The target is an HTH arsR-type domain-containing protein: MWPMSFEIPDREEIDLSLVLHALSDPQRRGIVAELALSEEPRPCGSFAPEITKSTRTHHFRVLREAGLVEQWKEGTSKMSRLRRDDIDARFPGLLDSVLAAPVVI

The starting nanobody, numbered sequentially along the chain: QLQLVESGGGLVQPGGSLRLSCEASGSISSIIMEAWYRQAPGKQRELVAWIFVEGYINYADSVKGRFTISRDNAKNTVYLQMNSLRPEDTAIYYCAALTYEDGKTEPHWGKGTPVTVSS

Folding the sequences together gives this model.
């Protein structure tokens, strides 16, 4: 497995404010819901395909830097997965409550 | 326990249409979103479309304008209308749902329905 970015926090370093900022965007909540549904690592390009590649790359960077997502390379693909266990350990119930919240546009 | 059963797959010529159905039974009041995924041989499973219980809908770029997701709440059924089908749409199509119950979200998956688009 390729090394992770140094910008990915350890479990104990996951910051609530960064998590809340990352989850404040409806597109990022959609990505997180999709990751929660998937149950396995997925190529980055298979998520939120309705948005541009550059916007998707930005969203994944925000999610990764907040500690919600980890990423690595497998061949030419950048794989992503939800850091569910780490987030749940740091903030019990937070992620489930956010995912359960009604989507209002 | 939530159960999801897909139907409507089959063999179709390019340019044709199919309508997939996903009937939900069991703990249906716990559903917060439903989705269609597909997996072609040798490829990763990919999102096709999703619908939140509030009616918010999204599609993959590759299917926009050709596929339509909809829900019939009276029948607890989500549909995927697939028009202008192409050989690259060939895949096993899976219905999926995310539930929220007792403070926990859980994913649920159907067994899939195969779709083959070939001349």
């Amino acid at each position: 497995m390729w090394p992770m970015s140094f910008e990915i926090p350890d479990r104990e370093e996951i910051d609530l404010s960064l998590v809340l900022h990352a989850l404040s965007d409806p597109q990022r909540r959609g990505i997180v819901a999709e990751l929660a549904l998937s149950e396995e690592p997925r190529p980055c390009g298979s998520f939120a395909p309705e948005i541009t590649k550059s916007t998707r790359t930005h969203h994944f960077r925000v999610l990764r830097e907040a500690g919600l997502v980890e990423q690595w390379k497998e061949g030419t693909s950048k794989m992503s997965r939800l850091r569910r266990d780490d987030i749940d350990a740091r903030f019990p119930g937070l992620l489930d409550s956010v995912l359960a919240a009604p989507v209002v546009i | 326990q939530l159960q999801l059963v897909e139907s409507g797959g089959g063999l179709v010529q390019p340019g044709g249409s199919l309508r997939l159905s996903c009937e939900a039974s069991g703990s249906i009041s716990s559903i917060i979103m439903e989705a269609w995924y597909r997996q072609a041989p040798g490829k990763q499973r990919e999102l096709v479309a999703w619908i939140f219980v509030e009616g918010y809908i999204n599609y993959a770029d590759s299917v926009k304008g050709r596929f339509t997701i909809s829900r019939d709440n009276a029948k607890n059924t989500v549909y995927l209308q697939m028009n202008s089908l192409r050989p690259e749409d060939t895949a096993i199509y899976y219905c999926a749902a995310l539930t929220y119950e007792d403070g926990k979200t859980e994913p649920h998956w159907g067994k899939g329905t195969p779709v083959t688009v070939s001349s």

All structures and effects below are model predictions, and none has been checked by experiment.

## Mutant 1

M33W/F52V/T105M makes predicted binding much weaker. In the starting binder, Met33 (CDR1) rests on target Leu37 and Phe52 (CDR2) on target Val103. Thr105 (CDR3) hydrogen-bonds to target Arg84 and Asp96 and packs against Asp96 and Leu99. Methionine has no hydroxyl for those side-chain bonds, which may contribute, but the mutant cannot be placed reliably and the three substitutions cannot be separated. The starting design remains the current lead.

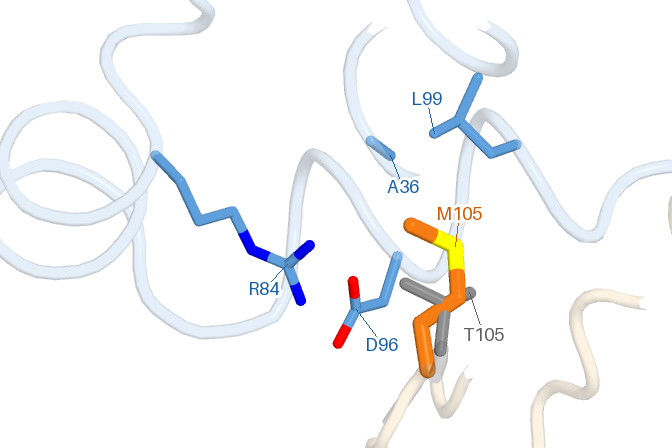
T105M beside target Arg84, Asp96 and Leu99, with the old side chain gray, the new one orange and the target's residues blue. Dashes in these pictures mark polar contacts in a single prediction; only those that persist from model to model count as bonds in the text.

## Mutant 2

The computed verdict on Y56R/P107R is greatly reduced binding. The binder's Tyr56 (CDR2) lies against target Val103 and Ile105, and its Pro107 (CDR3) against target Leu37 and Glu39. No convincing complex emerges for the mutant. Both substitutions put a charge on largely nonpolar contacts, and losing proline may also loosen the loop.

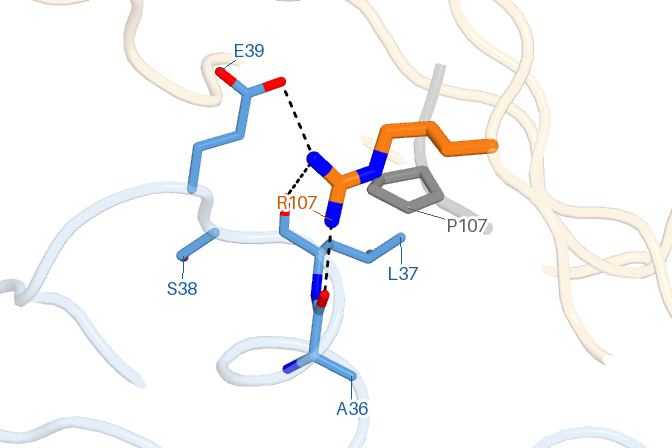
P107R with target Ala36, Leu37, Ser38 and Glu39.

## Mutant 3

For binding to the target, M33L/E106R is predicted to be beneficial, and it becomes the current lead. Where the binder's Met33 packed against target Leu37, Leu33 only grazes target Ala33 and Leu37. CDR3 position 106 makes no lasting contact as either glutamate or arginine. Elsewhere, binder Glu54 gains packing with target Val103, while binder Ala96 loses target Leu37. These contacts don't clearly explain the gain or show which substitution supplies it.

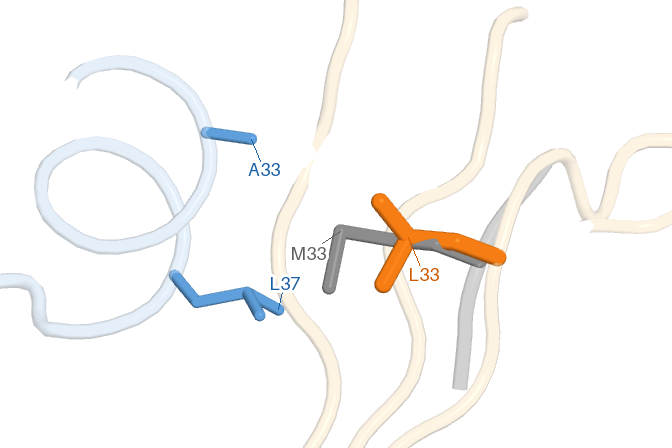
M33L next to target Ala33 and Leu37.

## Mutant 4

Predicted affinity goes down with E54Y/K104H. The binder's Glu54 (CDR2) contacts target Pro102 and Val103 and hydrogen-bonds to the Val103 backbone, whereas tyrosine keeps only Pro102. In CDR3, Lys104 brushes target Asp88 and Asp96, and histidine just Asp96. The lost hold on Val103 is a plausible cause, though either substitution could be responsible.

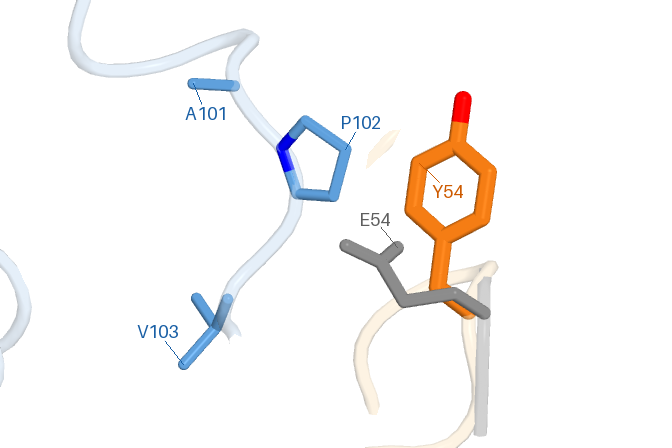
E54Y alongside target Ala101, Pro102 and Val103.

## Mutant 5

Y56F/P107F, compared with the current lead, is predicted to reduce affinity sharply. Binder position 56, which lay on target Val103 and Ile105, loses only a hydroxyl. Position 107 trades a compact proline against target Leu37 and Glu39 for a bulky aromatic ring. Both mutants that replace Pro107 so far lack a reliable bound structure, which hints that proline matters, but both also change Tyr56.

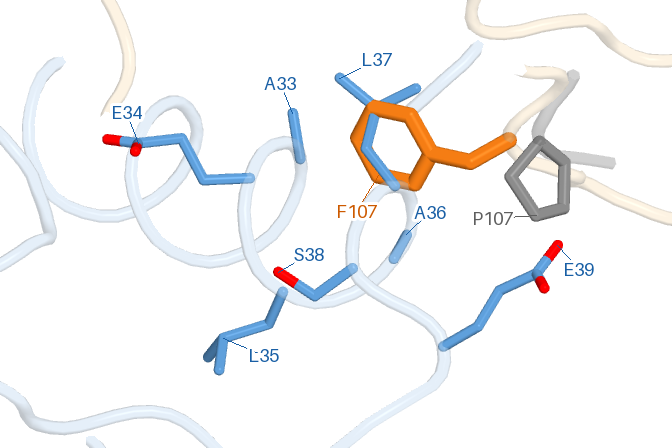
P107F, laid onto the earlier design's pose, with target residues Ala33 through Glu39.

## Mutant 6

T105S alone makes modelled binding much weaker. The binder's serine keeps the hydrogen bonds to target Arg84 and Asp96, including the one from its own backbone, but no longer packs against Asp96. Binder Ala96 regains target Leu37. Threonine's methyl group may help the fit in this background, although that is a small contact change for so large a drop.

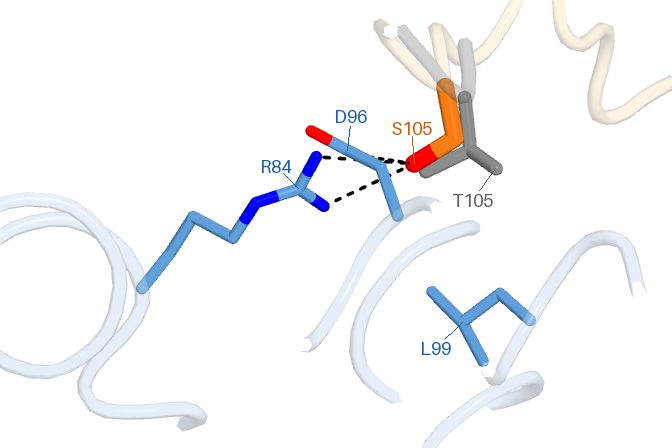
T105S with target Arg84, Asp96 and Leu99.

## Mutant 7

The verdict on Y100R/T105I is a large loss of predicted binding. In the current lead, Tyr100 (CDR3) lies over target Asp96 and Ala100, while Thr105 bonds to target Arg84 and Asp96. Isoleucine keeps threonine's branching without its hydroxyl, and arginine replaces an aromatic ring with a flexible, charged chain. Either could hurt, and there is no trustworthy pose to inspect.

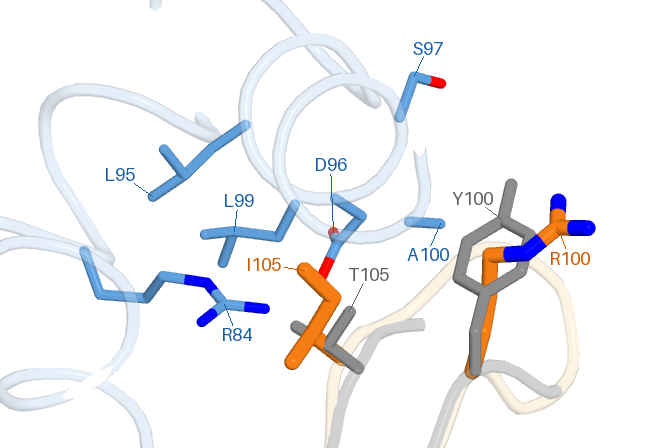
T105I and Y100R, laid onto the earlier design's pose, near target Arg84, Asp96, Ser97 and Ala100.

## Mutant 8

I31L is predicted to benefit binding and is carried into the current lead. The binder's Ile31 (CDR1) has no stable target contact, and leucine only skims target Val103. Binder Leu33 now packs against target Ala33 and Glu34, and framework Tyr37 gains a hydrogen bond to that glutamate. Meanwhile, binder Glu54 loses its bond and packing with target Val103, and binder Gln44 leaves target Pro43. The benefit may therefore be indirect, through a change in how the nanobody sits.

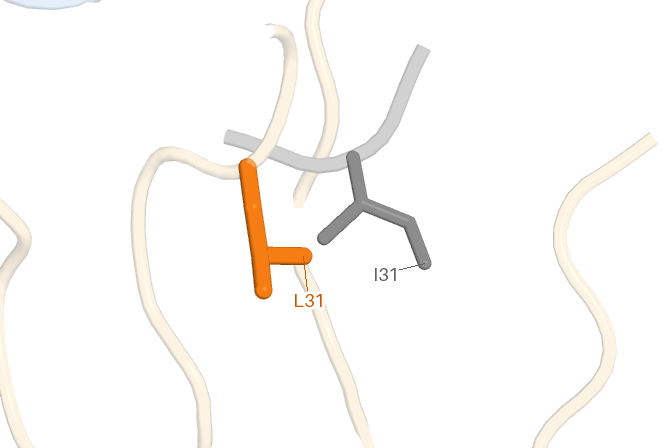
I31L, with no target residue close enough to draw.

## Mutant 9

Predicted affinity goes up with F52L/E101R/T105S, and all three substitutions join the current lead. By now the binder's Phe52 sits on target Arg29, Gly30 and Ala33, and the smaller leucine keeps only Gly30. CDR3 position 101 has no steady contact before or after, and binder Tyr37 gains packing with target Glu34.

Binder Ser105 retains the bonds to target Arg84 and Asp96 and, unlike in mutant 6, still packs against Asp96. Its effect may depend on the background, or the other two substitutions may outweigh its cost.

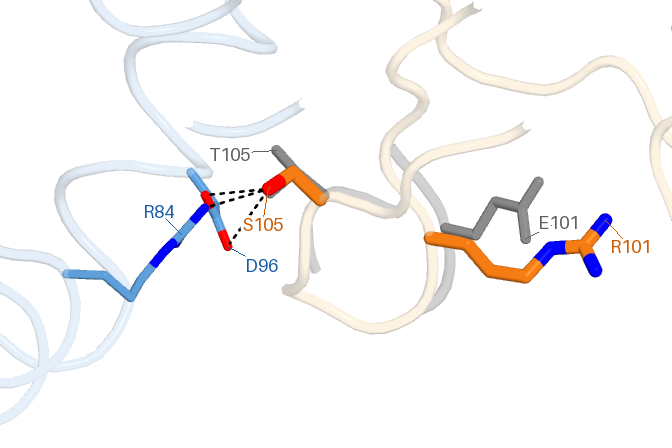
T105S and E101R with target Arg84 and Asp96.

## Mutant 10

Against the current lead, K104Y is predicted to reduce affinity. Lysine and tyrosine at this CDR3 position both make only glancing contact with target Asp96, and elsewhere binder Asn58 loses target Pro49. Removing a positive charge near an aspartate could cost some attraction, but the direct contacts explain little.

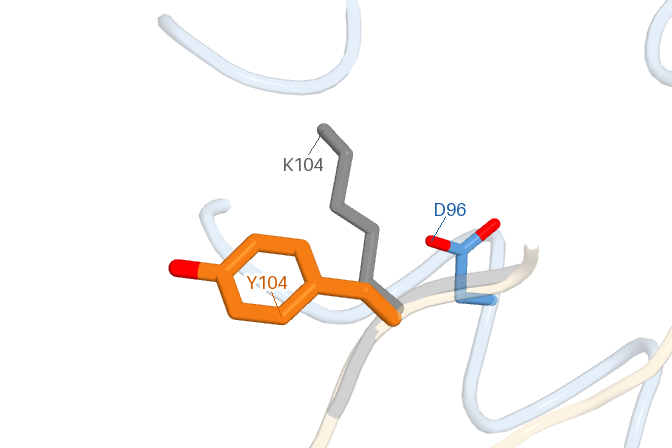
K104Y near target Asp96.

## Mutant 11

Y59V/Y100H makes computed binding weaker. The binder's Tyr59 (CDR2) leans on target Glu50, a contact valine does not maintain. His100 still covers target Asp96 and Ala100 but lacks the packing and hydrogen bond that Tyr100 now makes with target Ser97. Binder Val53 also loses target Pro102, and binder Asn58 its packing with target Ala48 and Pro49. Both replacements may simply be too short.

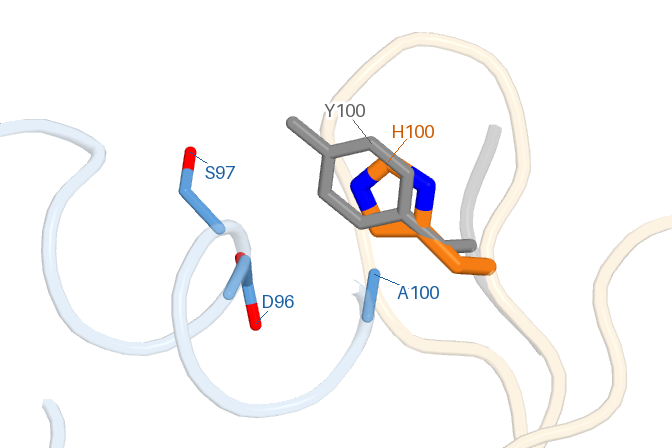
Y100H with target Asp96, Ser97 and Ala100.

## Mutant 12

The modelled verdict on W50Y/Y100L/K104R is much poorer binding. The binder's Trp50 (CDR2) spans target Gln27, Gly30 and Glu34 along one helix face, while tyrosine reaches only Gly30. Leu100 loses target Ser97, as histidine did, and Arg104 stays at the fringe of target Asp96. The nanobody also shifts, with its Leu31 gaining a backbone bond to target Ala101 and its Val53 and Glu54 leaving target Pro102. The new contacts apparently fail to make up for the lost aromatic coverage.

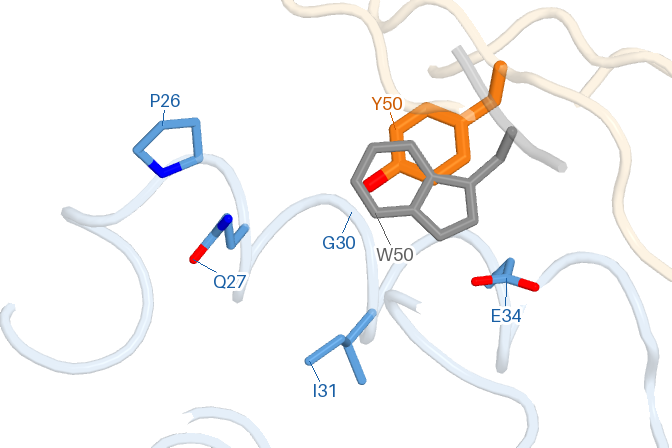
W50Y facing target Gln27, Gly30 and Glu34.

## Mutant 13

For binding, L98M/G103R is predicted to be very harmful. The binder's Leu98 (CDR3) nestles against target Ala33, Ala36 and Leu37, and methionine loses Ala33. Arg103, like the glycine it replaces, hardly touches target Asp96. Binder Tyr100 picks up target Val104, but contacts with target Pro49 and Pro102 are lost. Branched leucine may fit this patch better, or CDR3 may need glycine's backbone freedom.

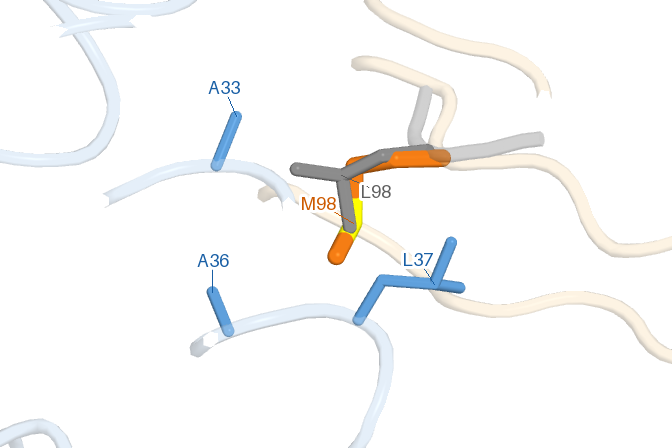
L98M against target Ala33, Ala36 and Leu37.

## Mutant 14

Expected affinity falls steeply with A35V/N58V. Binder Val35 (CDR1) makes fuller contact with target Leu37 than alanine did. In CDR2, Asn58 hydrogen-bonds to target Gln27 and the Ala48 backbone, whereas valine only packs against target Ala48 and Glu50. Binder Tyr37 gains a bond to target Arg42, but binder Leu47 and Trp50 come off target Glu34, and binder Asp61 loses its salt bridge to target Arg56. Losing the asparagine's polar anchor is a reasonable suspect, though crowding at 35 is also possible.

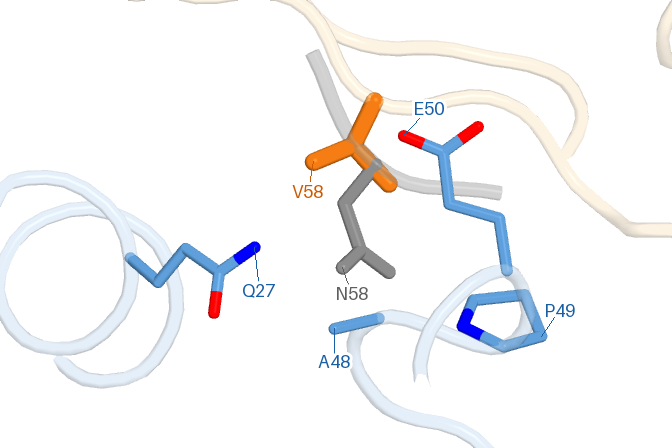
N58V among target Gln27, Ala48, Pro49 and Glu50.

## Mutant 15

Relative to the current lead, L33V is predicted to lower affinity. Both side chains contact target Ala33, so the visible losses lie elsewhere. Binder Val53 and Asn58 lose packing with target Pro102 and Ala48 respectively, and binder Lys64 loses its bond to the target Pro49 backbone. The shorter valine may alter how the surrounding surface seats.

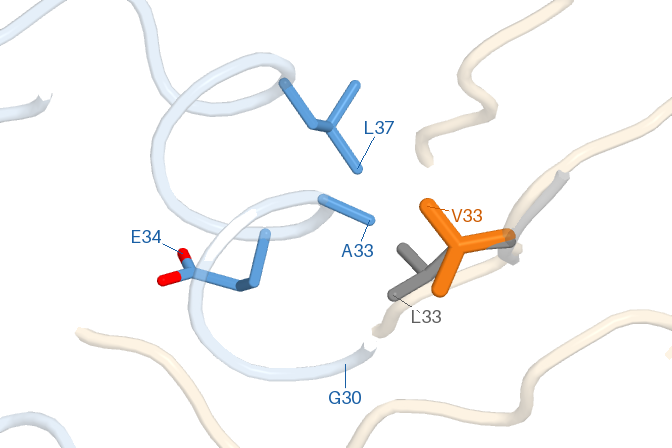
L33V with target Gly30, Ala33, Glu34 and Leu37.

## Mutant 16

L98V/P107Y makes predicted binding far weaker. The binder's Leu98 and Pro107 both press on target Leu37, with Leu98 also covering target Ala33 and Ala36. Valine may leave a gap and tyrosine may not fit, but the mutant gives no dependable complex to confirm either idea.

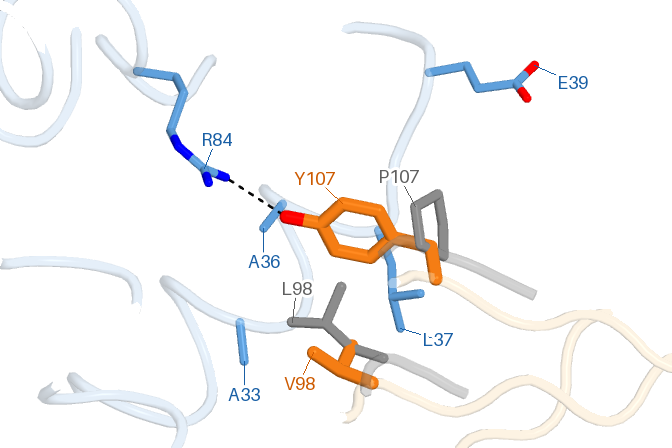
P107Y and L98V around target Ala33, Ala36, Leu37 and Glu39.

## What the predictions favor

The best design is mutant 9, which carries I31L/M33L/F52L/E101R/T105S/E106R relative to the start. It has a confidently modelled interface and is predicted to bind far better than the starting nanobody.

Its sequence: QLQLVESGGGLVQPGGSLRLSCEASGSISSLILEAWYRQAPGKQRELVAWILVEGYINYADSVKGRFTISRDNAKNTVYLQMNSLRPEDTAIYYCAALTYRDGKSRPHWGKGTPVTVSS

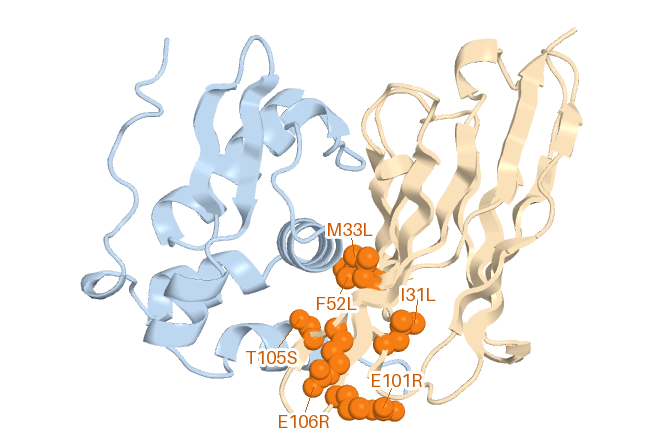
The whole final complex, with the target pale blue, the binder pale orange and the side chains that differ from the start as orange spheres.

The predictions favor a close nonpolar fit around target Ala33, Ala36 and Leu37, supplied by binder Leu33, Tyr37, Ala96, Leu98, Pro107 and Trp109. They also favor large aromatics on the helix faces, with binder Trp50 across target Gln27, Gly30 and Glu34, and binder Tyr100 reaching target Ser97. Single substitutions support leucine over isoleucine at binder position 31, leucine over valine at 33, and lysine over tyrosine at 104.

The polar sites appear to want a small hydroxyl side chain at binder position 105 for target Arg84 and Asp96, and an amide at 58 for target Gln27 and the Ala48 backbone. Threonine beats serine at 105 in the only direct comparison, even though the best design carries serine.

The models argue against nonpolar residues at binder positions 58 and 105, bulky replacements for Pro107, swapping out Leu98, and shrinking Trp50 or Tyr100. Those warnings all come from combined substitutions, so each is less certain than a result from a single change.